Nanobody against a DUF2922 protein: what each swap did

The target is a DUF2922 domain-containing protein from Lactobacillaceae.

Target sequence: MAKKVLKLVFKNAKEKSKMITIADPKEGLSKEVVQESMTKIAATKAFTKDEVVLYDSVDSAKYYTTQADEIFDNEAE

Starting nanobody: QVQLVESGGGLVQAGGTLKLSCAASGSTSSIILMAWYRQAPGKQRELVASIFQNGQTAYADSVKGRFTISKDNAENTLYLRMNSLKPEDTAVYYCKALAIYSYGAVSYWGQGTQVTVSS

Co-folded model of the target and the binder:
Amino acid sequence: MAKKVLKLVFKNAKEKSKMITIADPKEGLSKEVVQESMTKIAATKAFTKDEVVLYDSVDSAKYYTTQADEIFDNEAE
Amino acid sequence: QVQLVESGGGLVQAGGTLKLSCAASGSTSSIILMAWYRQAPGKQRELVASIFQNGQTAYADSVKGRFTISKDNAENTLYLRMNSLKPEDTAVYYCKALAIYSYGAVSYWGQGTQVTVSS
């Protein structure tokens, strides 16, 4: 079964990558729309941990899919 | 389109507790972030706490350890539990939602609920 998420990657104020994962995302979102949403998140500058702004600048975004294919299930009779 | 309605504000003595609610309706599946902001008289609106769709939270330093943001996805309701209230927490508290659509990202705001903390 495949699971798809949208990963939004920011840089914090110390240039370290920080990621937000969106479950059950809308498919086919354009760069412009995703970048606009990330810019709005980053513009707050108030998301901090230990006085470091977490989502300081926009870095990248990707759809990420994981799939598990069952080989066997011992719970079958 | 998303509508947001805040409730739970009121008058409370310093050291007290309040729980704010924000009921969301409409296109709630498009919301990726909800947050509480506040605006005291003569001051700019400031972020208090946020919760992302995946449950990650963030808090302003001034409320960290005292306030807890949470969301009931089944009820589409955002909460803010405020403990150890101080007179400095007096403000109108606003609910915000950030939604993402195929045509753009849109912010929605509620009308606010007044919180007054007396010494």

Everything below, structures and outcomes alike, was computed by a model judging how well the two proteins should fit together; nothing was measured in a lab.

The thing to know about trial 1, F52Y/Y103L, is that it greatly weakened the predicted interaction with the target. F52 is in CDR2, and in the starting design its ring lay against the target's I20, I41, F47 and Y55, a mostly greasy patch. Y103, in CDR3, only grazed the target's V33. With both swaps in, the model could not settle on a placement, so there are no new contacts to compare. One possible reason is that tyrosine brought a polar hydroxyl to a greasy spot, but the two swaps can't be separated. Neither was kept.

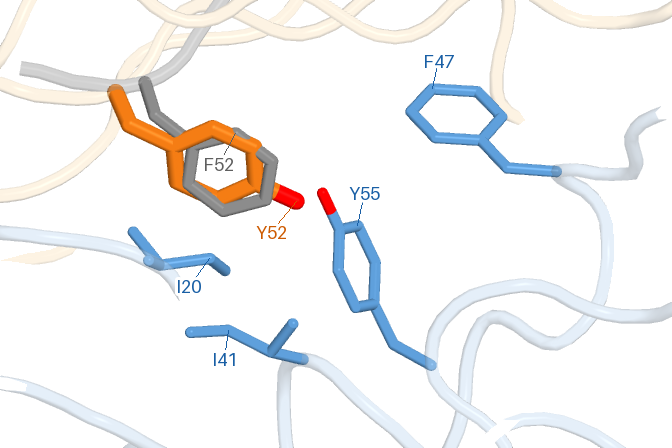
F52Y, with the old side chain in gray, the new one in orange and the target's I20, I41, F47 and Y55 in blue. Throughout, dashed lines are the polar contacts of just the one model drawn; the text counts only contacts that most of the models share.

The Y101F/S107L variant, trial 2, was predicted to bind the target better. Both positions are in CDR3. Y101 had brushed the target's L29 and V33; F101 did much the same and also came near the target's K26. The clearer change was at 107, where serine had only touched the target's K40 and leucine now packed against it. My inference is that leucine's larger, greasier side chain could cover the long carbon chain of that lysine. The swaps came as a pair, so the credit is shared. Both were carried forward.

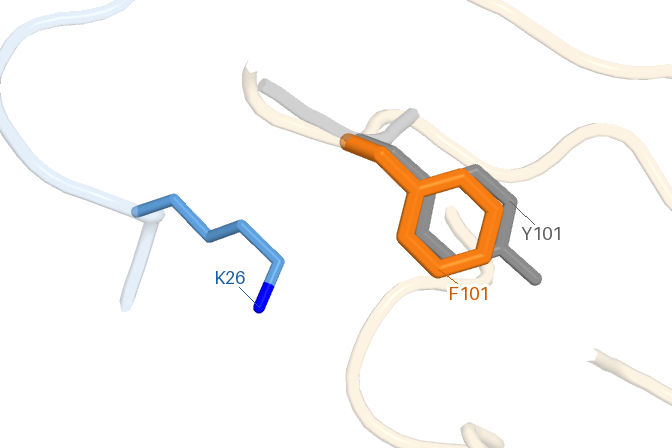
Y101F in CDR3, beside the target's K26.

Carrying I100A/S102A, trial 3, the binder was expected to attach to the target less firmly. I100 is a CDR3 residue that packed on the target's L29 and S37 in the best design so far. Alanine in its place only skimmed K26, L29, V33 and S37, probably because its side chain is too short to fill the space. S102 was a light contact with L29 and V33 before and after. Elsewhere, the binder's N54 lost a hydrogen bond to the backbone of the target's T21, while S29 took over from S30 in bonding to K26. Both swaps were dropped.

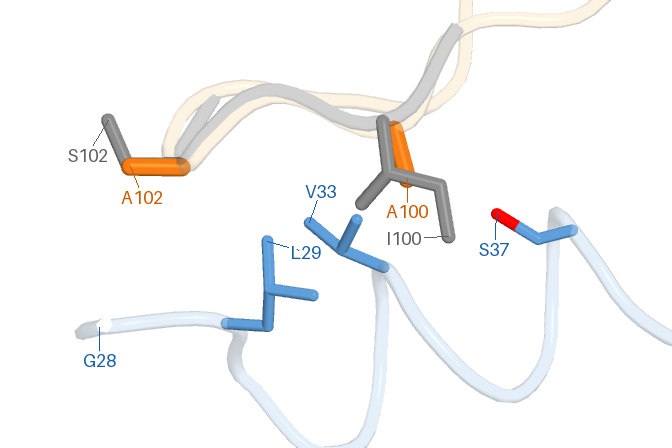
I100A and S102A, with the target's G28, L29, V33 and S37.

The thing to know about trial 4, G104T/L107A, is that it sharply weakened the modelled interaction with the target. G104 is in CDR3, where it lightly touched the target's V33 and E36, and L107 was the leucine packing on K40. The model found no dependable placement for this variant, so the contacts can't show what failed. It may be that threonine was too bulky where glycine had fitted, but alanine also removed most of the side chain at 107, and nothing here separates the two. The best design so far kept G104 and L107.

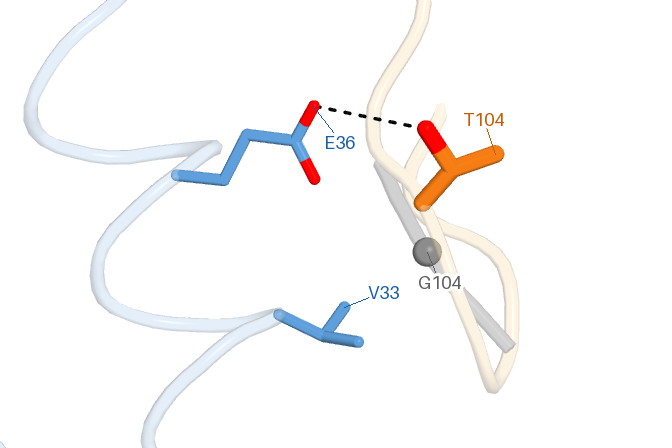
G104T, next to the target's V33 and E36.

The F52L variant, trial 5, was predicted to bind the target far better, and this was a single swap, so the gain belongs to it. The phenylalanine had spread over the target's I20, I41, F47 and Y55. Leucine touched fewer residues, just I20 and F47, yet its CDR2 neighbours did more: Q56 now packed on the target's F47 and Y55, and A58 on its A46. The likely reason is size, with a smaller greasy side chain leaving room for the rest of the loop to close in. N54's hydrogen bond to the T21 backbone was lost along the way. L52 became part of the best design so far.

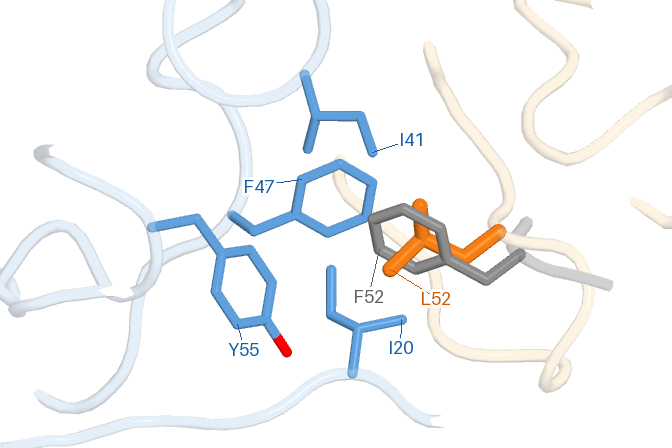
F52L in CDR2, with the target's I20, I41, F47 and Y55.

Carrying I32S, trial 6, the binder was expected to attach to the target much less firmly. I32 is in CDR1 and had packed on the target's I22. Serine there made no lasting contact with the target, and I100 over in CDR3 also lost its packing on the target's V33. This was again a single swap, and the simplest inference is that a small polar side chain is a poor partner for an isoleucine. I32 stayed.

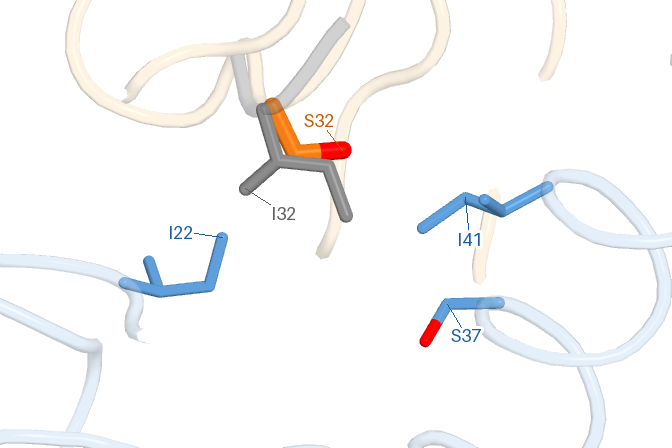
I32S in CDR1, with the target's I22, S37 and I41.

The thing to know about trial 7, F101R, is that it weakened the predicted interaction with the target. F101 had only grazed the target's K26, L29 and V33, and arginine still grazed the last two but no longer K26. The bigger losses were nearby: I100 gave up its packing on V33, and the backbone of A105 lost its hydrogen bond to K40. L33 picked up packing on F47, which evidently didn't make up for it. I'd guess the missing aromatic ring mattered here, although F101's own contacts were too light to prove it. F101 was retained.

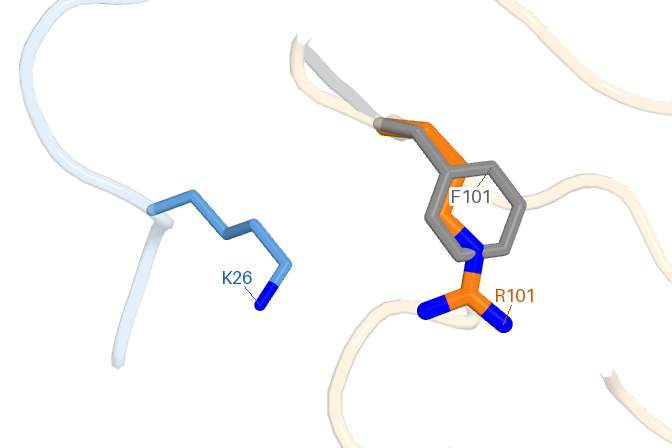
F101R in CDR3, beside the target's K26.

The A58P/L107M variant, trial 8, was predicted to bind the target far worse. A58 closes off CDR2 and had packed on the target's A46 and F47, while L107 packed on K40. No trustworthy placement came out of the model, so the contacts don't explain the drop. Proline is the more suspicious swap, since it stiffens the backbone and has no backbone NH to offer, but methionine came with it and can't be cleared. The best design so far was unchanged.

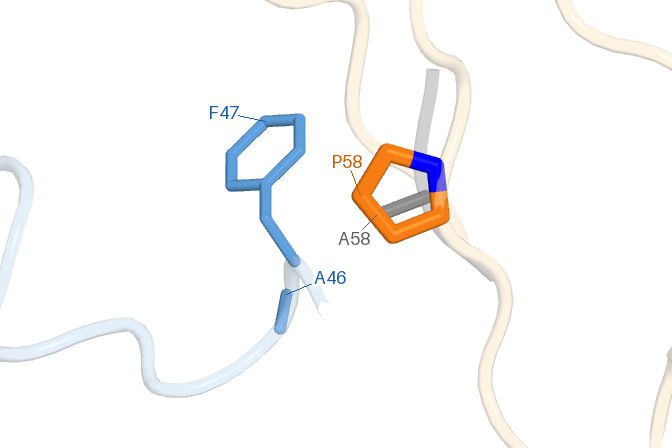
A58P, laid onto the earlier design's pose, with the target's A46 and F47.

Carrying S50G/L98V, trial 9, the binder was expected to attach to the target much less firmly. S50, in CDR2, had packed on the target's F47; glycine, with no side chain to speak of, only brushed it. L98, in CDR3, packed on K40, and so did the shorter valine. I32 and L33 gained packing on I41 and F47 respectively, but I100 lost V33. The weaker cover over F47 is a plausible cause, though with two swaps it remains a guess. Both were set aside.

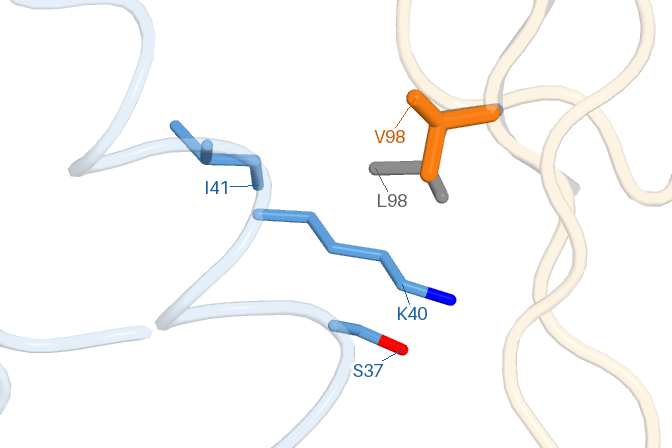
L98V in CDR3, with the target's S37, K40 and I41.

The thing to know about trial 10, F101I, is that it greatly weakened the modelled interaction with the target. This was a lone swap, and position 101 itself looked almost the same, with isoleucine grazing the same K26, L29 and V33 as phenylalanine had. The one listed loss was I100's packing on V33, as in the arginine trial. Isoleucine is greasy and uncharged, so charge alone can't account for both failures. What the two replacements share is the lack of an aromatic ring. That fits, but the contacts explain little of so large a drop. F101 remained in place.

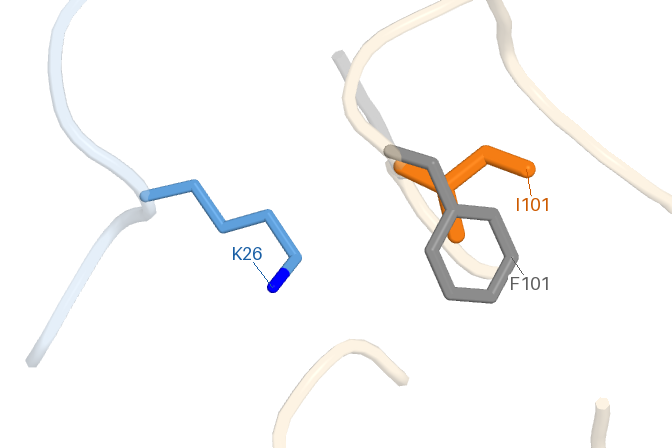
F101I in CDR3, beside the target's K26.

The L52G/Y103I variant, trial 11, was predicted to bind the target far worse. L52 had packed on the target's I20 and F47, and Y103 had touched V33 lightly. The model gave no reliable placement for the new version. Glycine leaves nothing to fill the greasy pocket between I20 and F47, which is the likeliest reason, but Y103I was changed at the same time. L52 and Y103 were both kept.

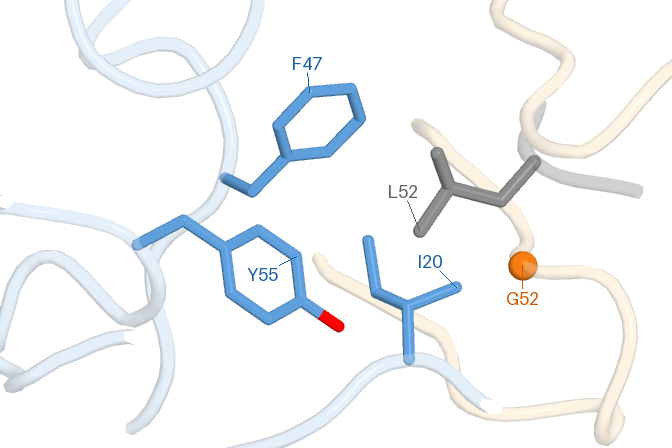
L52G in CDR2, with the target's I20, F47 and Y55.

Carrying Q56I, trial 12, the binder was expected to attach to the target much less firmly. Q56, in CDR2, had been doing two jobs: packing on the target's F47 and Y55, and hydrogen bonding to Y55. Isoleucine kept the packing on F47 but lost Y55 altogether. With only one swap made, the inference is fairly direct: a greasy side chain can't form that hydrogen bond. L33 gained packing on F47, without rescuing the design. Q56 stayed.

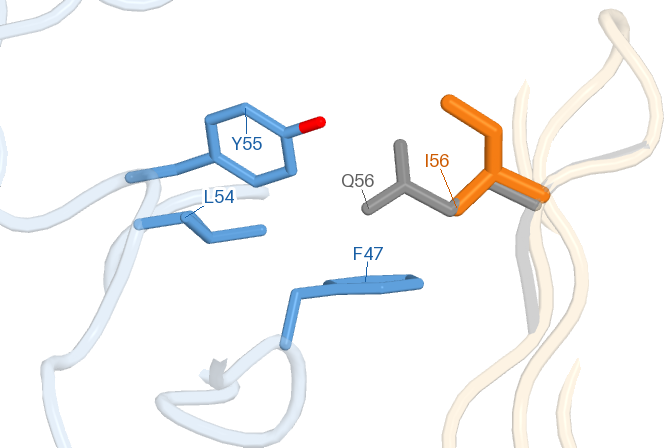
Q56I in CDR2, with the target's F47, L54 and Y55.

The thing to know about trial 13, L52F/I100L, is that it greatly weakened the predicted interaction with the target. Phenylalanine at 52 again spread over I20, I41, F47 and Y55, and the neighbours paid for it: Q56 lost its packing on F47 and Y55, and A58 its packing on A46. That is trial 5 in reverse, which supports the idea that the ring takes up too much room. At 100, leucine held L29 and V33 but dropped V34 and S37, so it may have contributed too. Neither swap was adopted.

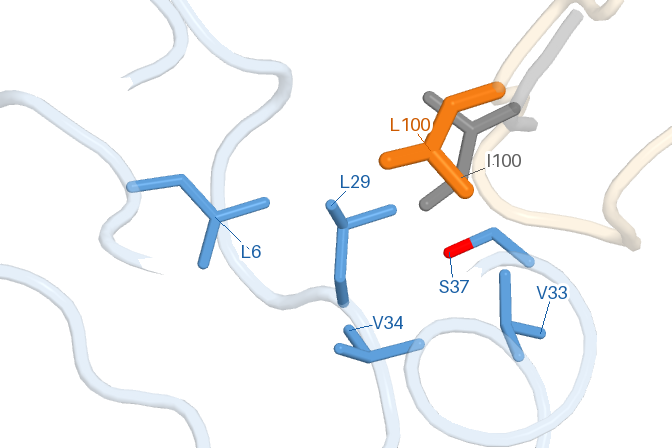
I100L in CDR3, with the target's L6, L29, V33, V34 and S37.

The A58S/L107F variant, trial 14, was predicted to bind the target better. S58 still packed on the target's F47, and its side chain now hydrogen bonded to the backbone of A46 and T48, something alanine can't do. F107 kept K40 and reached T44 as well, as a larger side chain might. I32 and L33 also gained packing on I41, and L33 on F47, while I100 lost V33. The contacts improved at both positions, so the gain can't be assigned to either one. Both swaps were carried forward.

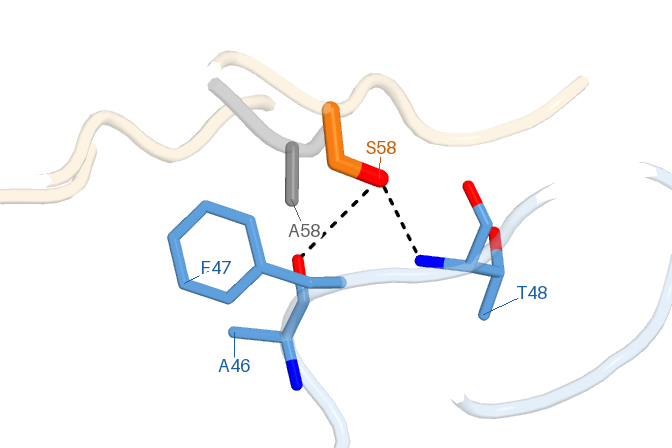
A58S in CDR2, with the target's A46, F47 and T48.

Carrying S30A/Y103F, trial 15, the binder was expected to attach to the target with about equal firmness. S30, in CDR1, had only brushed the target's K26, and alanine made no steady contact. Y103 and F103 both touched V33 lightly. Swapping side chains that did so little would be expected to change little, and phenylalanine keeps tyrosine's ring. With no gain, the best design so far stood.

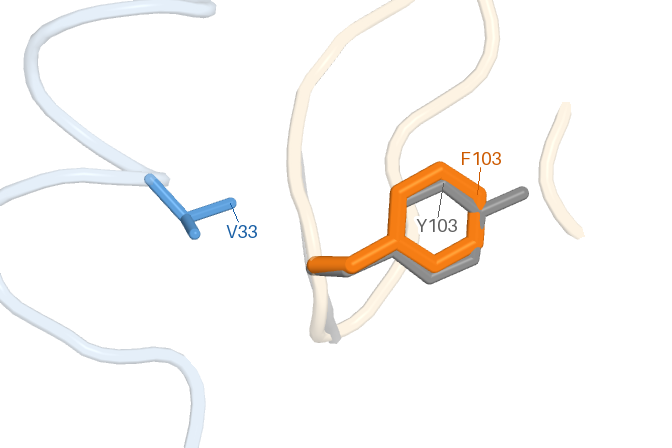
Y103F in CDR3, beside the target's V33.

The thing to know about trial 16, L52F/L98I, is that it greatly weakened the modelled interaction with the target. L52 had packed on I20, F47 and Y55, and L98 on K40 and I41. The model couldn't place this variant with any confidence, so the contacts are silent on why. Phenylalanine's extra bulk at 52 is a consistent suspect, but L98I was there too. Both were rejected.

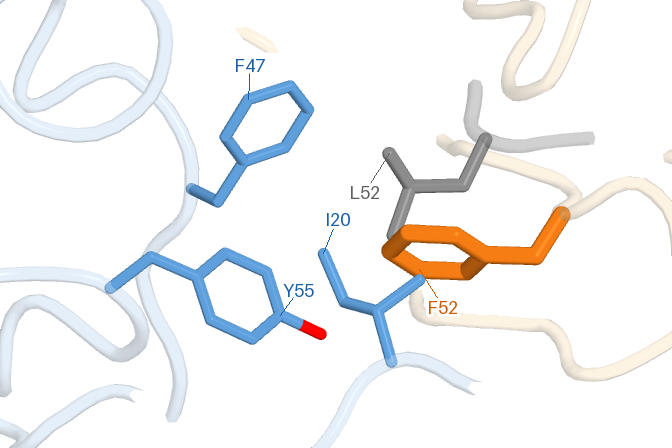
L52F in CDR2, with the target's I20, F47 and Y55.

That leaves the design from trial 14 as the overall best, predicted to bind far better than the starting one. It carries Y101F, S107F (by way of leucine), F52L and A58S.

Final nanobody: QVQLVESGGGLVQAGGTLKLSCAASGSTSSIILMAWYRQAPGKQRELVASILQNGQTSYADSVKGRFTISKDNAENTLYLRMNSLKPEDTAVYYCKALAIFSYGAVFYWGQGTQVTVSS

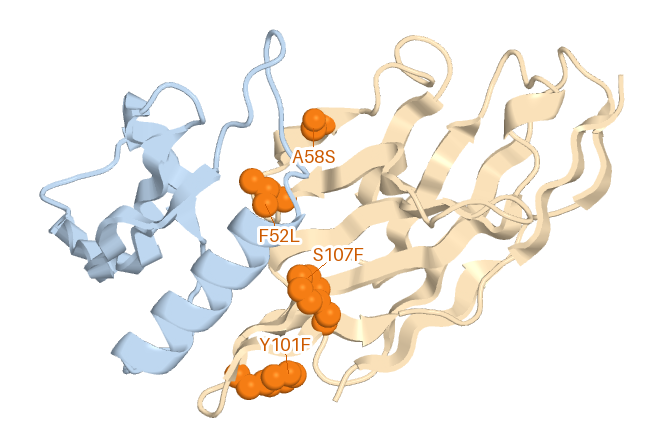
The whole final complex, target in pale blue and binder in pale orange, with the side chains that differ from the start as orange spheres.

So what does this target want from a binder? The predictions favor a mid-sized greasy side chain at 52, against the target's I20, F47 and Y55: leucine did well, while phenylalanine, tyrosine and glycine all did badly, though only the first change to leucine was tested alone. Next to it, keep Q56 for its hydrogen bond to Y55, and a small residue at 58, where serine can bond to the backbone of A46 and T48. Proline there is best avoided, with the caveat that it was only tried in a pair.

In CDR1, I32 should stay greasy to meet I22 and I41. In CDR3, 101 favors an aromatic ring, even though its contacts are light, and 107 seems to favor a large greasy side chain over K40 and T44. Phenylalanine and leucine both came with gains there, while alanine and methionine fell in pairs that may have failed for other reasons. I100 and L98 are best left alone, since every replacement tried came with a loss, always alongside another swap. G104 deserves the same caution. Position 103 seems to tolerate losing its hydroxyl, and S30 looks dispensable.

Two features were never tested. The backbone of A105 hydrogen bonds to E36 and K40, so changes that might disturb the loop there are risky. And D61 sits near the target's E51, two negative charges close together, so a neutral or positive residue might be worth trying.